The binder covers a patch of bacterial dTDP-4-dehydrorhamnose 3,5-epimerase where the side of a β-sheet meets a long loop, offering a mix of hydrophobic side chains, charges and exposed backbone.

Target: MKFHETNLNDAWLIELEPRGDDRGHFARTMCRDEFAEHGLIADFKQQNMSFSAQRGTLRGLHYQRPPHAEAKLVRCLRGAIVDVIVDVRRDSSTYLQHQLFELTDSNRQQLYVPPGFAHSFLTLTDDVEVSYLVSESYCPDAEDGLRYSDTALGISWPVPITVLSEKDANWPLIDERTQPLF

Starting binder, 73 residues: NRREERKRDIIERMEHLKENFIENVEGTLEEIYKAIASGKADPKKIERLIEILERIAKNFESYWGALLEKLLQ

Predicted structure:
Amino acid sequence: MKFHETNLNDAWLIELEPRGDDRGHFARTMCRDEFAEHGLIADFKQQNMSFSAQRGTLRGLHYQRPPHAEAKLVRCLRGAIVDVIVDVRRDSSTYLQHQLFELTDSNRQQLYVPPGFAHSFLTLTDDVEVSYLVSESYCPDAEDGLRYSDTALGISWPVPITVLSEKDANWPLIDERTQPLF
Amino acid sequence: NRREERKRDIIERMEHLKENFIENVEGTLEEIYKAIASGKADPKKIERLIEILERIAKNFESYWGALLEKLLQ
């Protein structure tokens, strides 16, 4: 795997290195030793998948508060997404900065999202499958999120949002909060 | 043709991204003007708004630029 630094501290764009012959190709998507060499969390407790039928489906932005903060390894298995992450660590030099990543079934990209980041994706095609490895189990009491349209973030979405849960539409705005995000 | 369909999709995404970018810039500038007009502008609030504007511009240049590169291939 090739590890590329991002504009956001501790987040990594990971390029797969397929090896092929006449049958097709093989690519390692997670390796404990390679992750340890880059200081990444490699102890993933759960693997999840999502399916989104409609182009313009938005999921996020989600994170879990300490002590249930999680790392994620995100890969698009079918179709294409733009993945958007936000650094919510108050003491980070990239606090409240975001970056957009195009992850597709063909570009061989996956995203390592460290603890203390809010995570989302917007589907660029119909019939999208996304895989996540997560380092912590889902904890509803620690769940938090950011609103996709919050002007404090300034996220520009590349396609119209056509599907959005009520929960994701209604996360409190940053300026409305009385407690730190993370 | 598949190549032409891909080009049209890229152009559509660049156009929608531009529309969102313009909305975000205009909204942020309006907040700056309101803060100035109030006569009670906190310099730290103005600094935060400028940082938001910088984030909007940086991300637009990066992602819209990447789409443009794909279009020229």
């Amino acid at each position: 795997m090739k590890f590329h630094e991002t504009n956001l501290n501790d987040a990594w764009l990971i390029e797969l290195e397929p090896r092929g012959d006449d049958r097709g190709h093989f690519a390692r998507t997670m390796c404990r030793d390679e992750f340890a060499e880059h200081g990444l969390i490699a102890d993933f407790k759960q693997q999840n998948m999502s399916f989104s039928a409609q182009r313009g489906t938005l999921r996020g932005l989600h994170y879990q508060r300490p002590p249930h903060a999680e790392a994620k390894l995100v890969r698009c298995l079918r179709g294409a997404i733009v993945d958007v992450i936000v650094d919510v660590r108050r003491d980070s030099s990239t606090y409240l900065q975001h970056q957009l990543f195009e992850l597709t079934d063909s570009n061989r990209q996956q995203l390592y999202v460290p603890p203390g980041f809010a995570h989302s994706f917007l589907t660029l095609t119909d019939d999208v499958e996304v895989s996540y490895l997560v380092s912590e189990s889902y904890c509803p009491d620690a769940e938090d999120g950011l609103r996709y349209s919050d002007t404090a973030l300034g996220i520009s979405w590349p396609v119209p949002i056509t599907v959005l849960s009520e929960k994701d539409a209604n996360w409190p705005l940053i300026d409305e909060r009385t407690q730190p995000l993370f | 043709n598949r190549r032409e369909e891909r080009k049209r999709d890229i152009i559509e995404r660049m156009e929608h991204l531009k529309e969102n970018f313009i909305e975000n810039v205009e909204g942020t500038l309006e907040e700056i003007y309101k803060a100035i007009a109030s006569g009670k502008a906190d310099p730290k609030k103005i600094e935060r708004l400028i940082e938001i504007l910088e984030r909007i511009a940086k991300n637009f240049e990066s992602y819209w630029g990447a789409l443009l590169e794909k279009l020229l291939q």

The binder's first helix follows the target loop from Gly154 to Pro160, and its second crosses the strand running from Leu96 to Glu102. Every structure here, and every gain, loss or tie, is a computed estimate with no measurement behind it. Each trial makes swaps in the template, the best binder so far. The residues they touch are the target's.

## Trial 1

N20Y + I52R + Y63H changes both helices. Binder Asn20 rests on Ser156 and Ile52 on Ala152, while Tyr63 lies against Val82, Leu100 and Pro158 and hydrogen-bonds to Glu102. If these swaps go ahead, the template is predicted to remain much the better binder. Tyr20 adds Trp157 and Arg52 bonds to the Thr151 backbone, but His63 keeps only Leu100. The second helix also loses contact with target Asn7, Leu96 and Gly154, so it may sit less snugly.

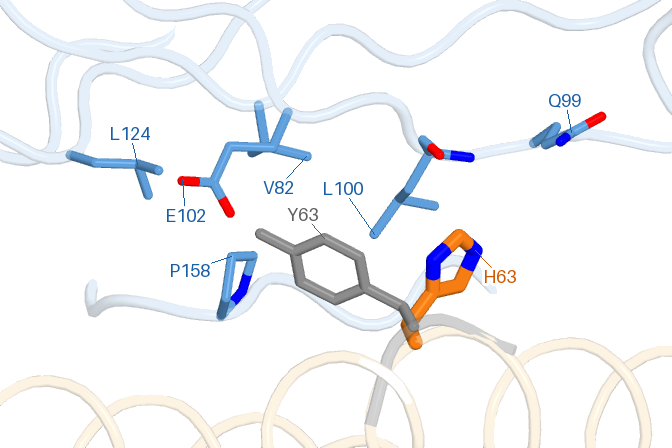
Y63H near target Val82, Leu100 and Glu102, with the old side chain gray, the new one orange and target residues blue. Dashes in these pictures mark polar contacts in a single prediction; some don't hold up in repeat predictions, and the text doesn't count them.

## Trial 2

E12W + R13K + L17I alters the first helix. Binder Glu12 forms a salt bridge with target Arg55, Arg13 pairs with Glu102 and leans on Leu124 and Val159, and Leu17 touches Ser156 and Pro158. The variant is expected to show far weaker binding than the template. No reliable pose emerges, so the contacts cannot single out a cause.

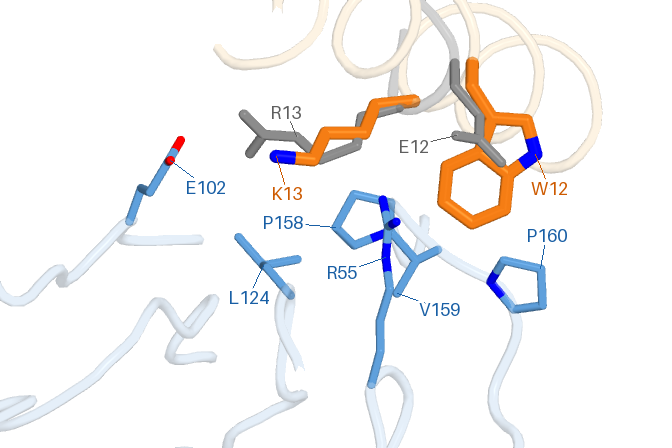
R13K and E12W with target Arg55, Glu102 and Leu124.

## Trial 3

Y63I replaces the binder ring that spans Val82, Leu100, Pro158 and Glu102. The prediction is that it weakens binding sharply. The binder finds no convincing placement. Isoleucine is hydrophobic but short and branched, and probably cannot fill the site or reach the glutamate.

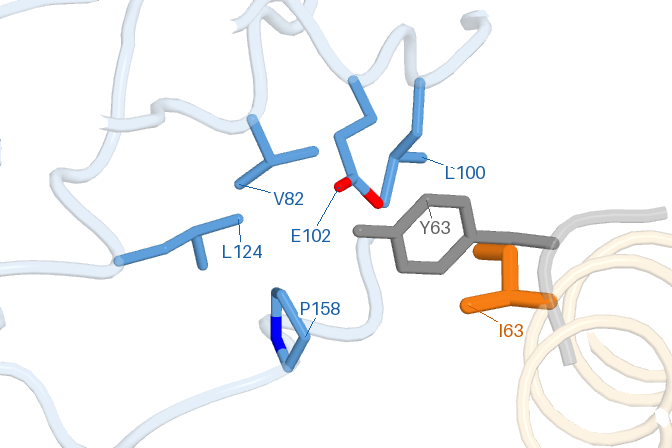
Y63I among target Val82, Leu100, Glu102 and Pro158.

## Trial 4

R13Y + F21I + R55Y replaces the binder's Glu102 partner Arg13, along with Phe21, which grazes Ser156. Binder Arg55 lies along Leu96 and Gln97 and bonds to the Ala152 backbone. For this variant, predicted binding strength shrinks greatly. Its pose is uncertain, and the loss of the arginines is only a possible explanation.

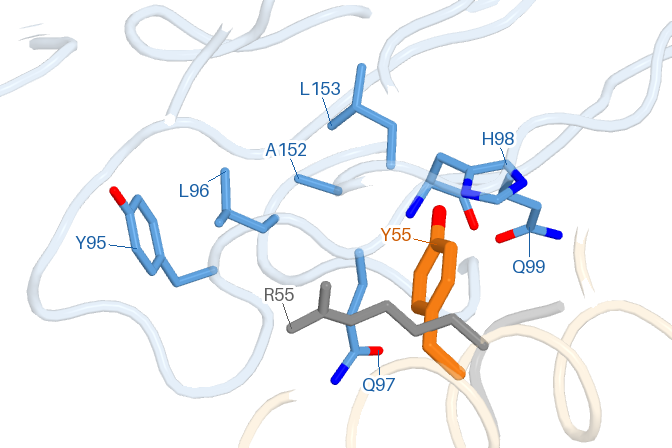
R55Y, laid onto the earlier design's pose, near target Leu96, Gln97 and Ala152.

## Trial 5

E12L + R13K + K58H changes the binder residues paired with target Arg55 and Glu102, plus Lys58, which touches Asn7. Once these swaps are made, the binder is expected to grip far more loosely than the template. Leu12 has no lasting contact, Lys13 keeps Glu102 and Leu124 but misses Val159, and His58 hydrogen-bonds to Asn7. Losing the bridge to target Arg55 and the Val159 packing may outweigh the new bond.

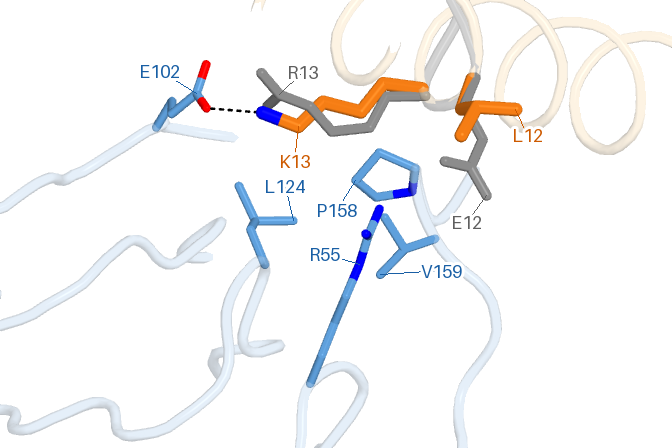
R13K and E12L with target Arg55, Glu102 and Val159.

## Trial 6

H16F + N20W + R55V removes binder His16, which covers Pro158 to Pro160 and bonds to the Val159 backbone. It also replaces Asn20 at Ser156 and binder Arg55 at Leu96, Gln97 and Ala152. With these swaps, the modelled binder holds the target much less firmly. No dependable complex forms, perhaps because polar groups give way to hydrophobic ones beside exposed backbone.

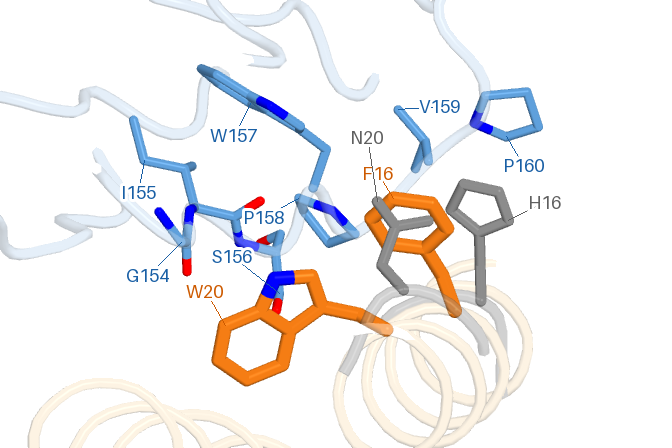
H16F and N20W, laid onto the earlier design's pose, along target Ser156 to Pro160.

## Trial 7

R13D + N24R + Y63S replaces binder Arg13 and Tyr63, both partners of Glu102, and Asn24, which rests on Gly154 and bonds to Ser156 and the Ile155 backbone. If they go ahead, the template is predicted to be the better binder by far. The pose is unresolved. Aspartate could repel Glu102, though no swap is isolated here.

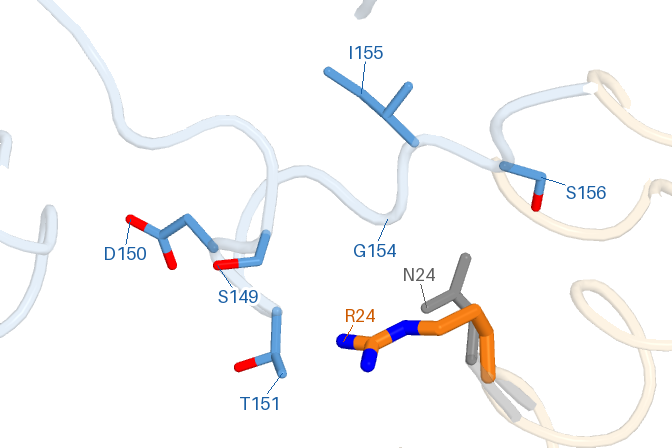
N24R, laid onto the earlier design's pose, near target Gly154, Ile155 and Ser156.

## Trial 8

L17S + N59R + Y63L changes binder Leu17 at Ser156 and Pro158, and Tyr63 between strand and loop. Asn59 touches Leu100 and bonds to the side chain and backbone of His98. Binding is expected to be much weaker than the template's. No trustworthy pose results, and after Y63I, losing the tyrosine seems a sufficient explanation.

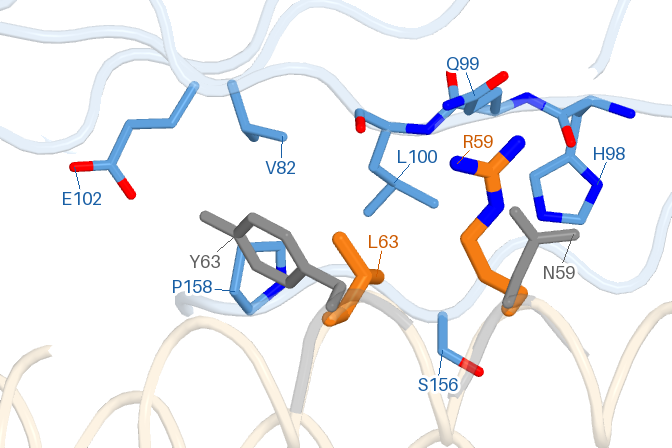
N59R and Y63L, laid onto the earlier design's pose, near target His98, Leu100 and Glu102.

## Trial 9

R13Y + R55S + I56N replaces binder Arg13 at Glu102, binder Arg55 at Leu96, Gln97 and Ala152, and Ile56 on Gly154. The computed estimate is that this weakens binding. Tyr13 bonds to the Leu124 backbone and covers Pro158 and Val159, Asn56 stays on Gly154, and Ser55 only brushes the strand. The salt bridges from binder Arg13 to Glu102 and binder Asp9 to target Arg55 are gone, which may outweigh new contacts elsewhere.

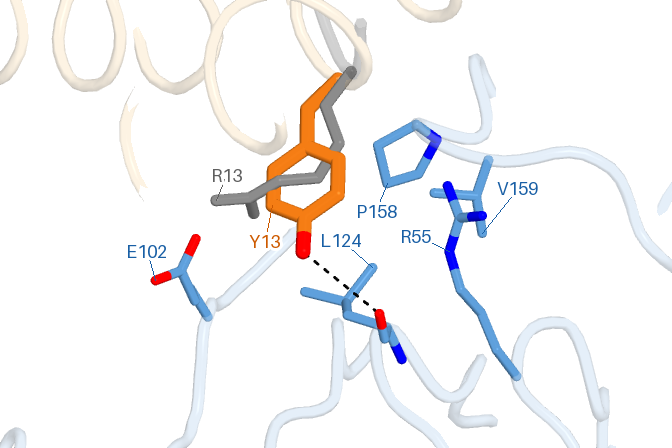
R13Y with target Glu102, Leu124, Pro158 and Val159.

## Trial 10

N59T changes the binder asparagine that meets His98 and Leu100. For this variant, predicted binding strength falls. Thr59 still bonds to the His98 side chain but loses its backbone and Leu100. Those losses may not be the whole reason, since a branched side chain also tends to suit a helix poorly.

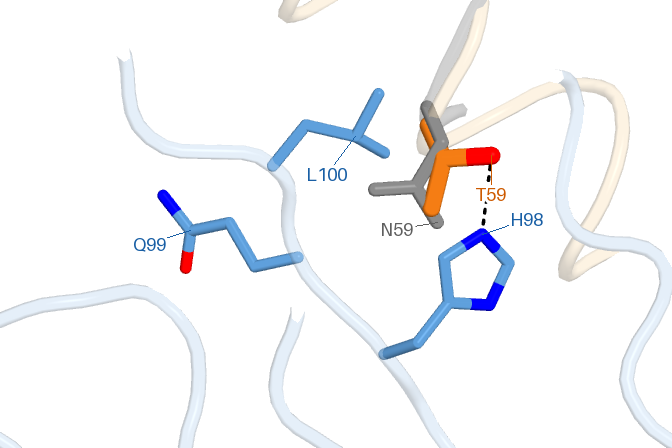
N59T beside target His98, Gln99 and Leu100.

## Trial 11

Y63S takes away the binder ring over Val82, Leu100 and Pro158. Once it is made, the predicted grip is far looser than the template's. The binder has no well-defined position. Serine keeps a hydroxyl but presumably holds it too far from Glu102 and leaves the hydrophobic surface bare.

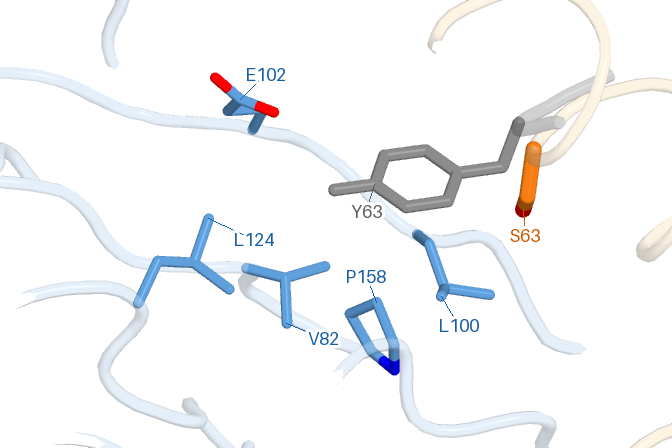
Y63S among target Val82, Leu100, Glu102 and Pro158.

## Trial 12

I56H replaces the binder isoleucine resting on Gly154. With it, the binder is predicted to hold much less firmly. No credible pose remains. Glycine lets a helix approach closely, and a rigid polar ring may not fit that gap.

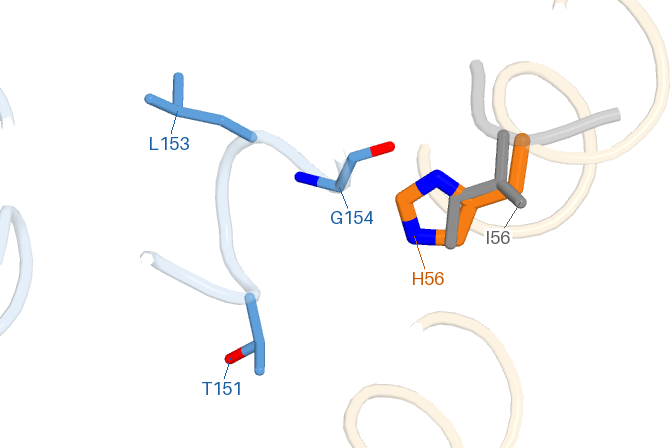
I56H near target Thr151, Leu153 and Gly154.

## Trial 13

Y63W enlarges the binder ring that lies on Leu100 and bonds to Glu102. If it goes ahead, the template is expected to bind far better. The placement becomes doubtful, suggesting that aromatic character is insufficient without tyrosine's shape and hydroxyl.

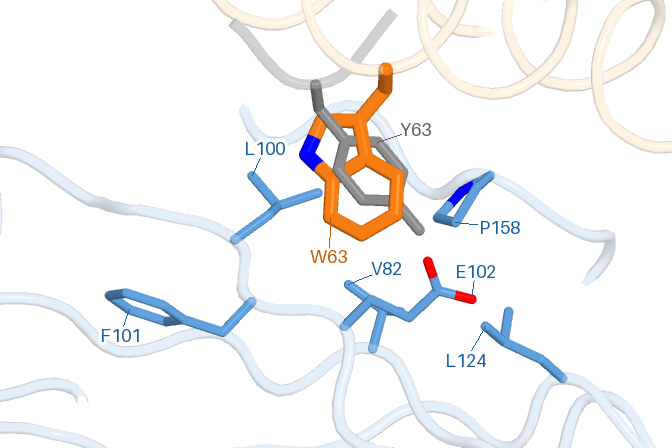
Y63W among target Val82, Leu100, Glu102 and Pro158.

## Trial 14

Y63H, now alone, puts a smaller ring at the same site by Val82, Leu100 and Glu102. The variant is predicted to bind far more weakly than the template. It has no reliable pose. Histidine is probably too short, and this swap could account for the result of trial 1.

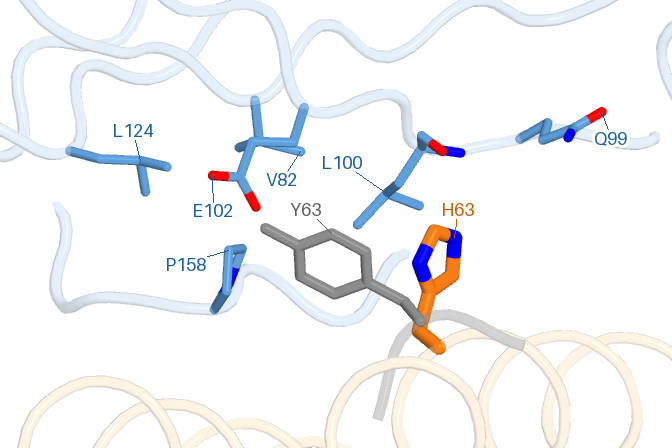
Y63H among target Val82, Leu100, Glu102 and Pro158.

## Trial 15

H16Y replaces the binder histidine that covers Pro158 to Pro160 and bonds to the Val159 backbone. The prediction is that it strengthens binding, and it enters the template. Tyr16 gives up the hydrogen bond but extends the packing to Trp157. Aromatic rings sit well against proline, so broader coverage plausibly explains the gain.

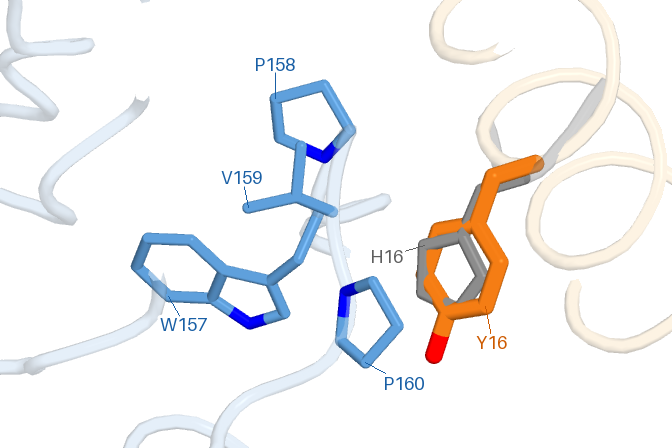
H16Y against target Trp157, Pro158, Val159 and Pro160.

## Trial 16

K58N + Y63K + K70R changes binder Lys58 at Asn7, Tyr63 in its hydrophobic site, and Lys70, which forms a salt bridge with Glu102. Predicted binding strength drops steeply against the Tyr16 template. The pose is again uncertain. Lysine could pair with Glu102 but probably cannot replace the ring's packing.

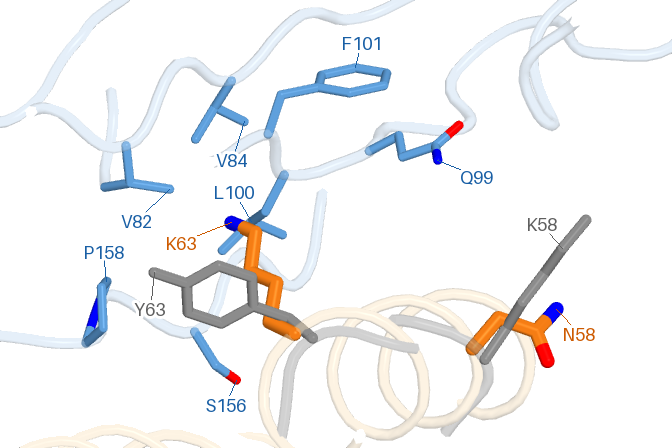
Y63K and K58N, laid onto the earlier design's pose, with target Val82, Leu100 and Pro158.

## Trial 17

G27A + A41G + N59S changes binder Gly27 and Ala41, neither in steady contact with the target, and Asn59 at His98 and Leu100. With these made, the binder is expected to grip about as tightly as the template, which stays unchanged. Ser59 keeps the same contacts as Thr59 did, so contacts do not explain the different outcomes. Its lack of branching, or the other changes, may matter.

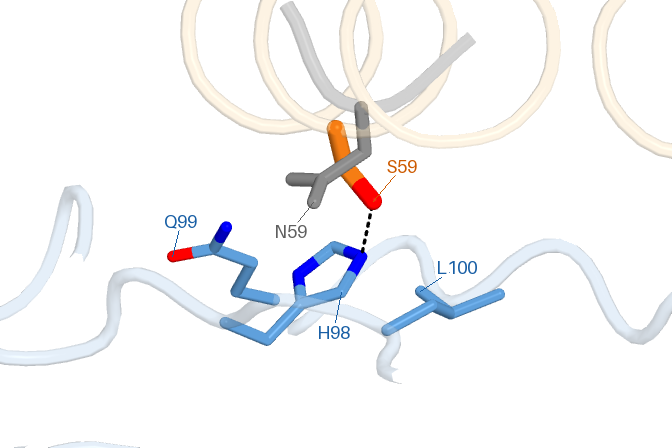
N59S beside target His98, Gln99 and Leu100.

## Trial 18

L17T + N59S + K70Q replaces binder Leu17 at Ser156 and Pro158, Asn59 at His98 and Leu100, and Lys70 at Glu102. With these swaps, the modelled binder holds more firmly, and all three join the template. Thr17 and Gln70 only skim the target, while Ser59 bonds to His98. Binder Arg13 gains Pro158, the Phe21 backbone bonds to Ser156, and Asn24 bonds to the Gly154 backbone. The first helix may settle closer to the loop, but no single swap can take the credit.

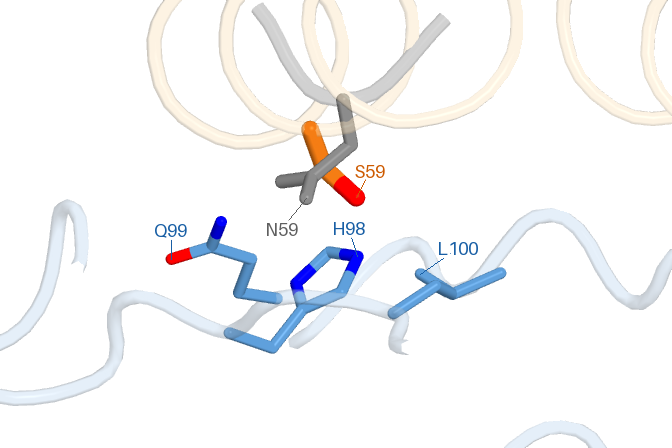
N59S with target His98, Gln99 and Leu100.

## What the target wants

The best design carries H16Y + L17T + N59S + K70Q. It has a confidently modelled interface and is predicted to bind far better than the starting binder.

Final binder: NRREERKRDIIERMEYTKENFIENVEGTLEEIYKAIASGKADPKKIERLIEILERIAKSFESYWGALLEQLLQ

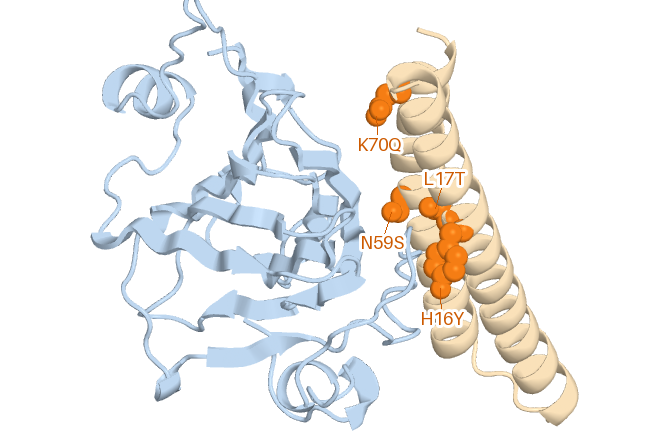
The final complex, with the target pale blue, the binder pale orange and side chains that differ from the start as orange spheres.

The predictions most clearly favor tyrosine at binder position 63, packing on Val82, Leu100 and Pro158 and bonding to Glu102. They also favor tyrosine at 16, across Trp157 to Pro160, and isoleucine over histidine at 56, against Gly154. Position 59 suits a small, unbranched polar partner for His98, either asparagine or serine.

Binder Arg13 at Glu102, Asn20 and Asn24 along the loop, and Arg55 on Leu96 and Gln97 look worth keeping, although they are changed only in combinations. The predicted interface can do without leucine at 17 or the salt bridge from 70. The swaps to avoid are replacements for Tyr63, histidine at 56 and threonine at 59.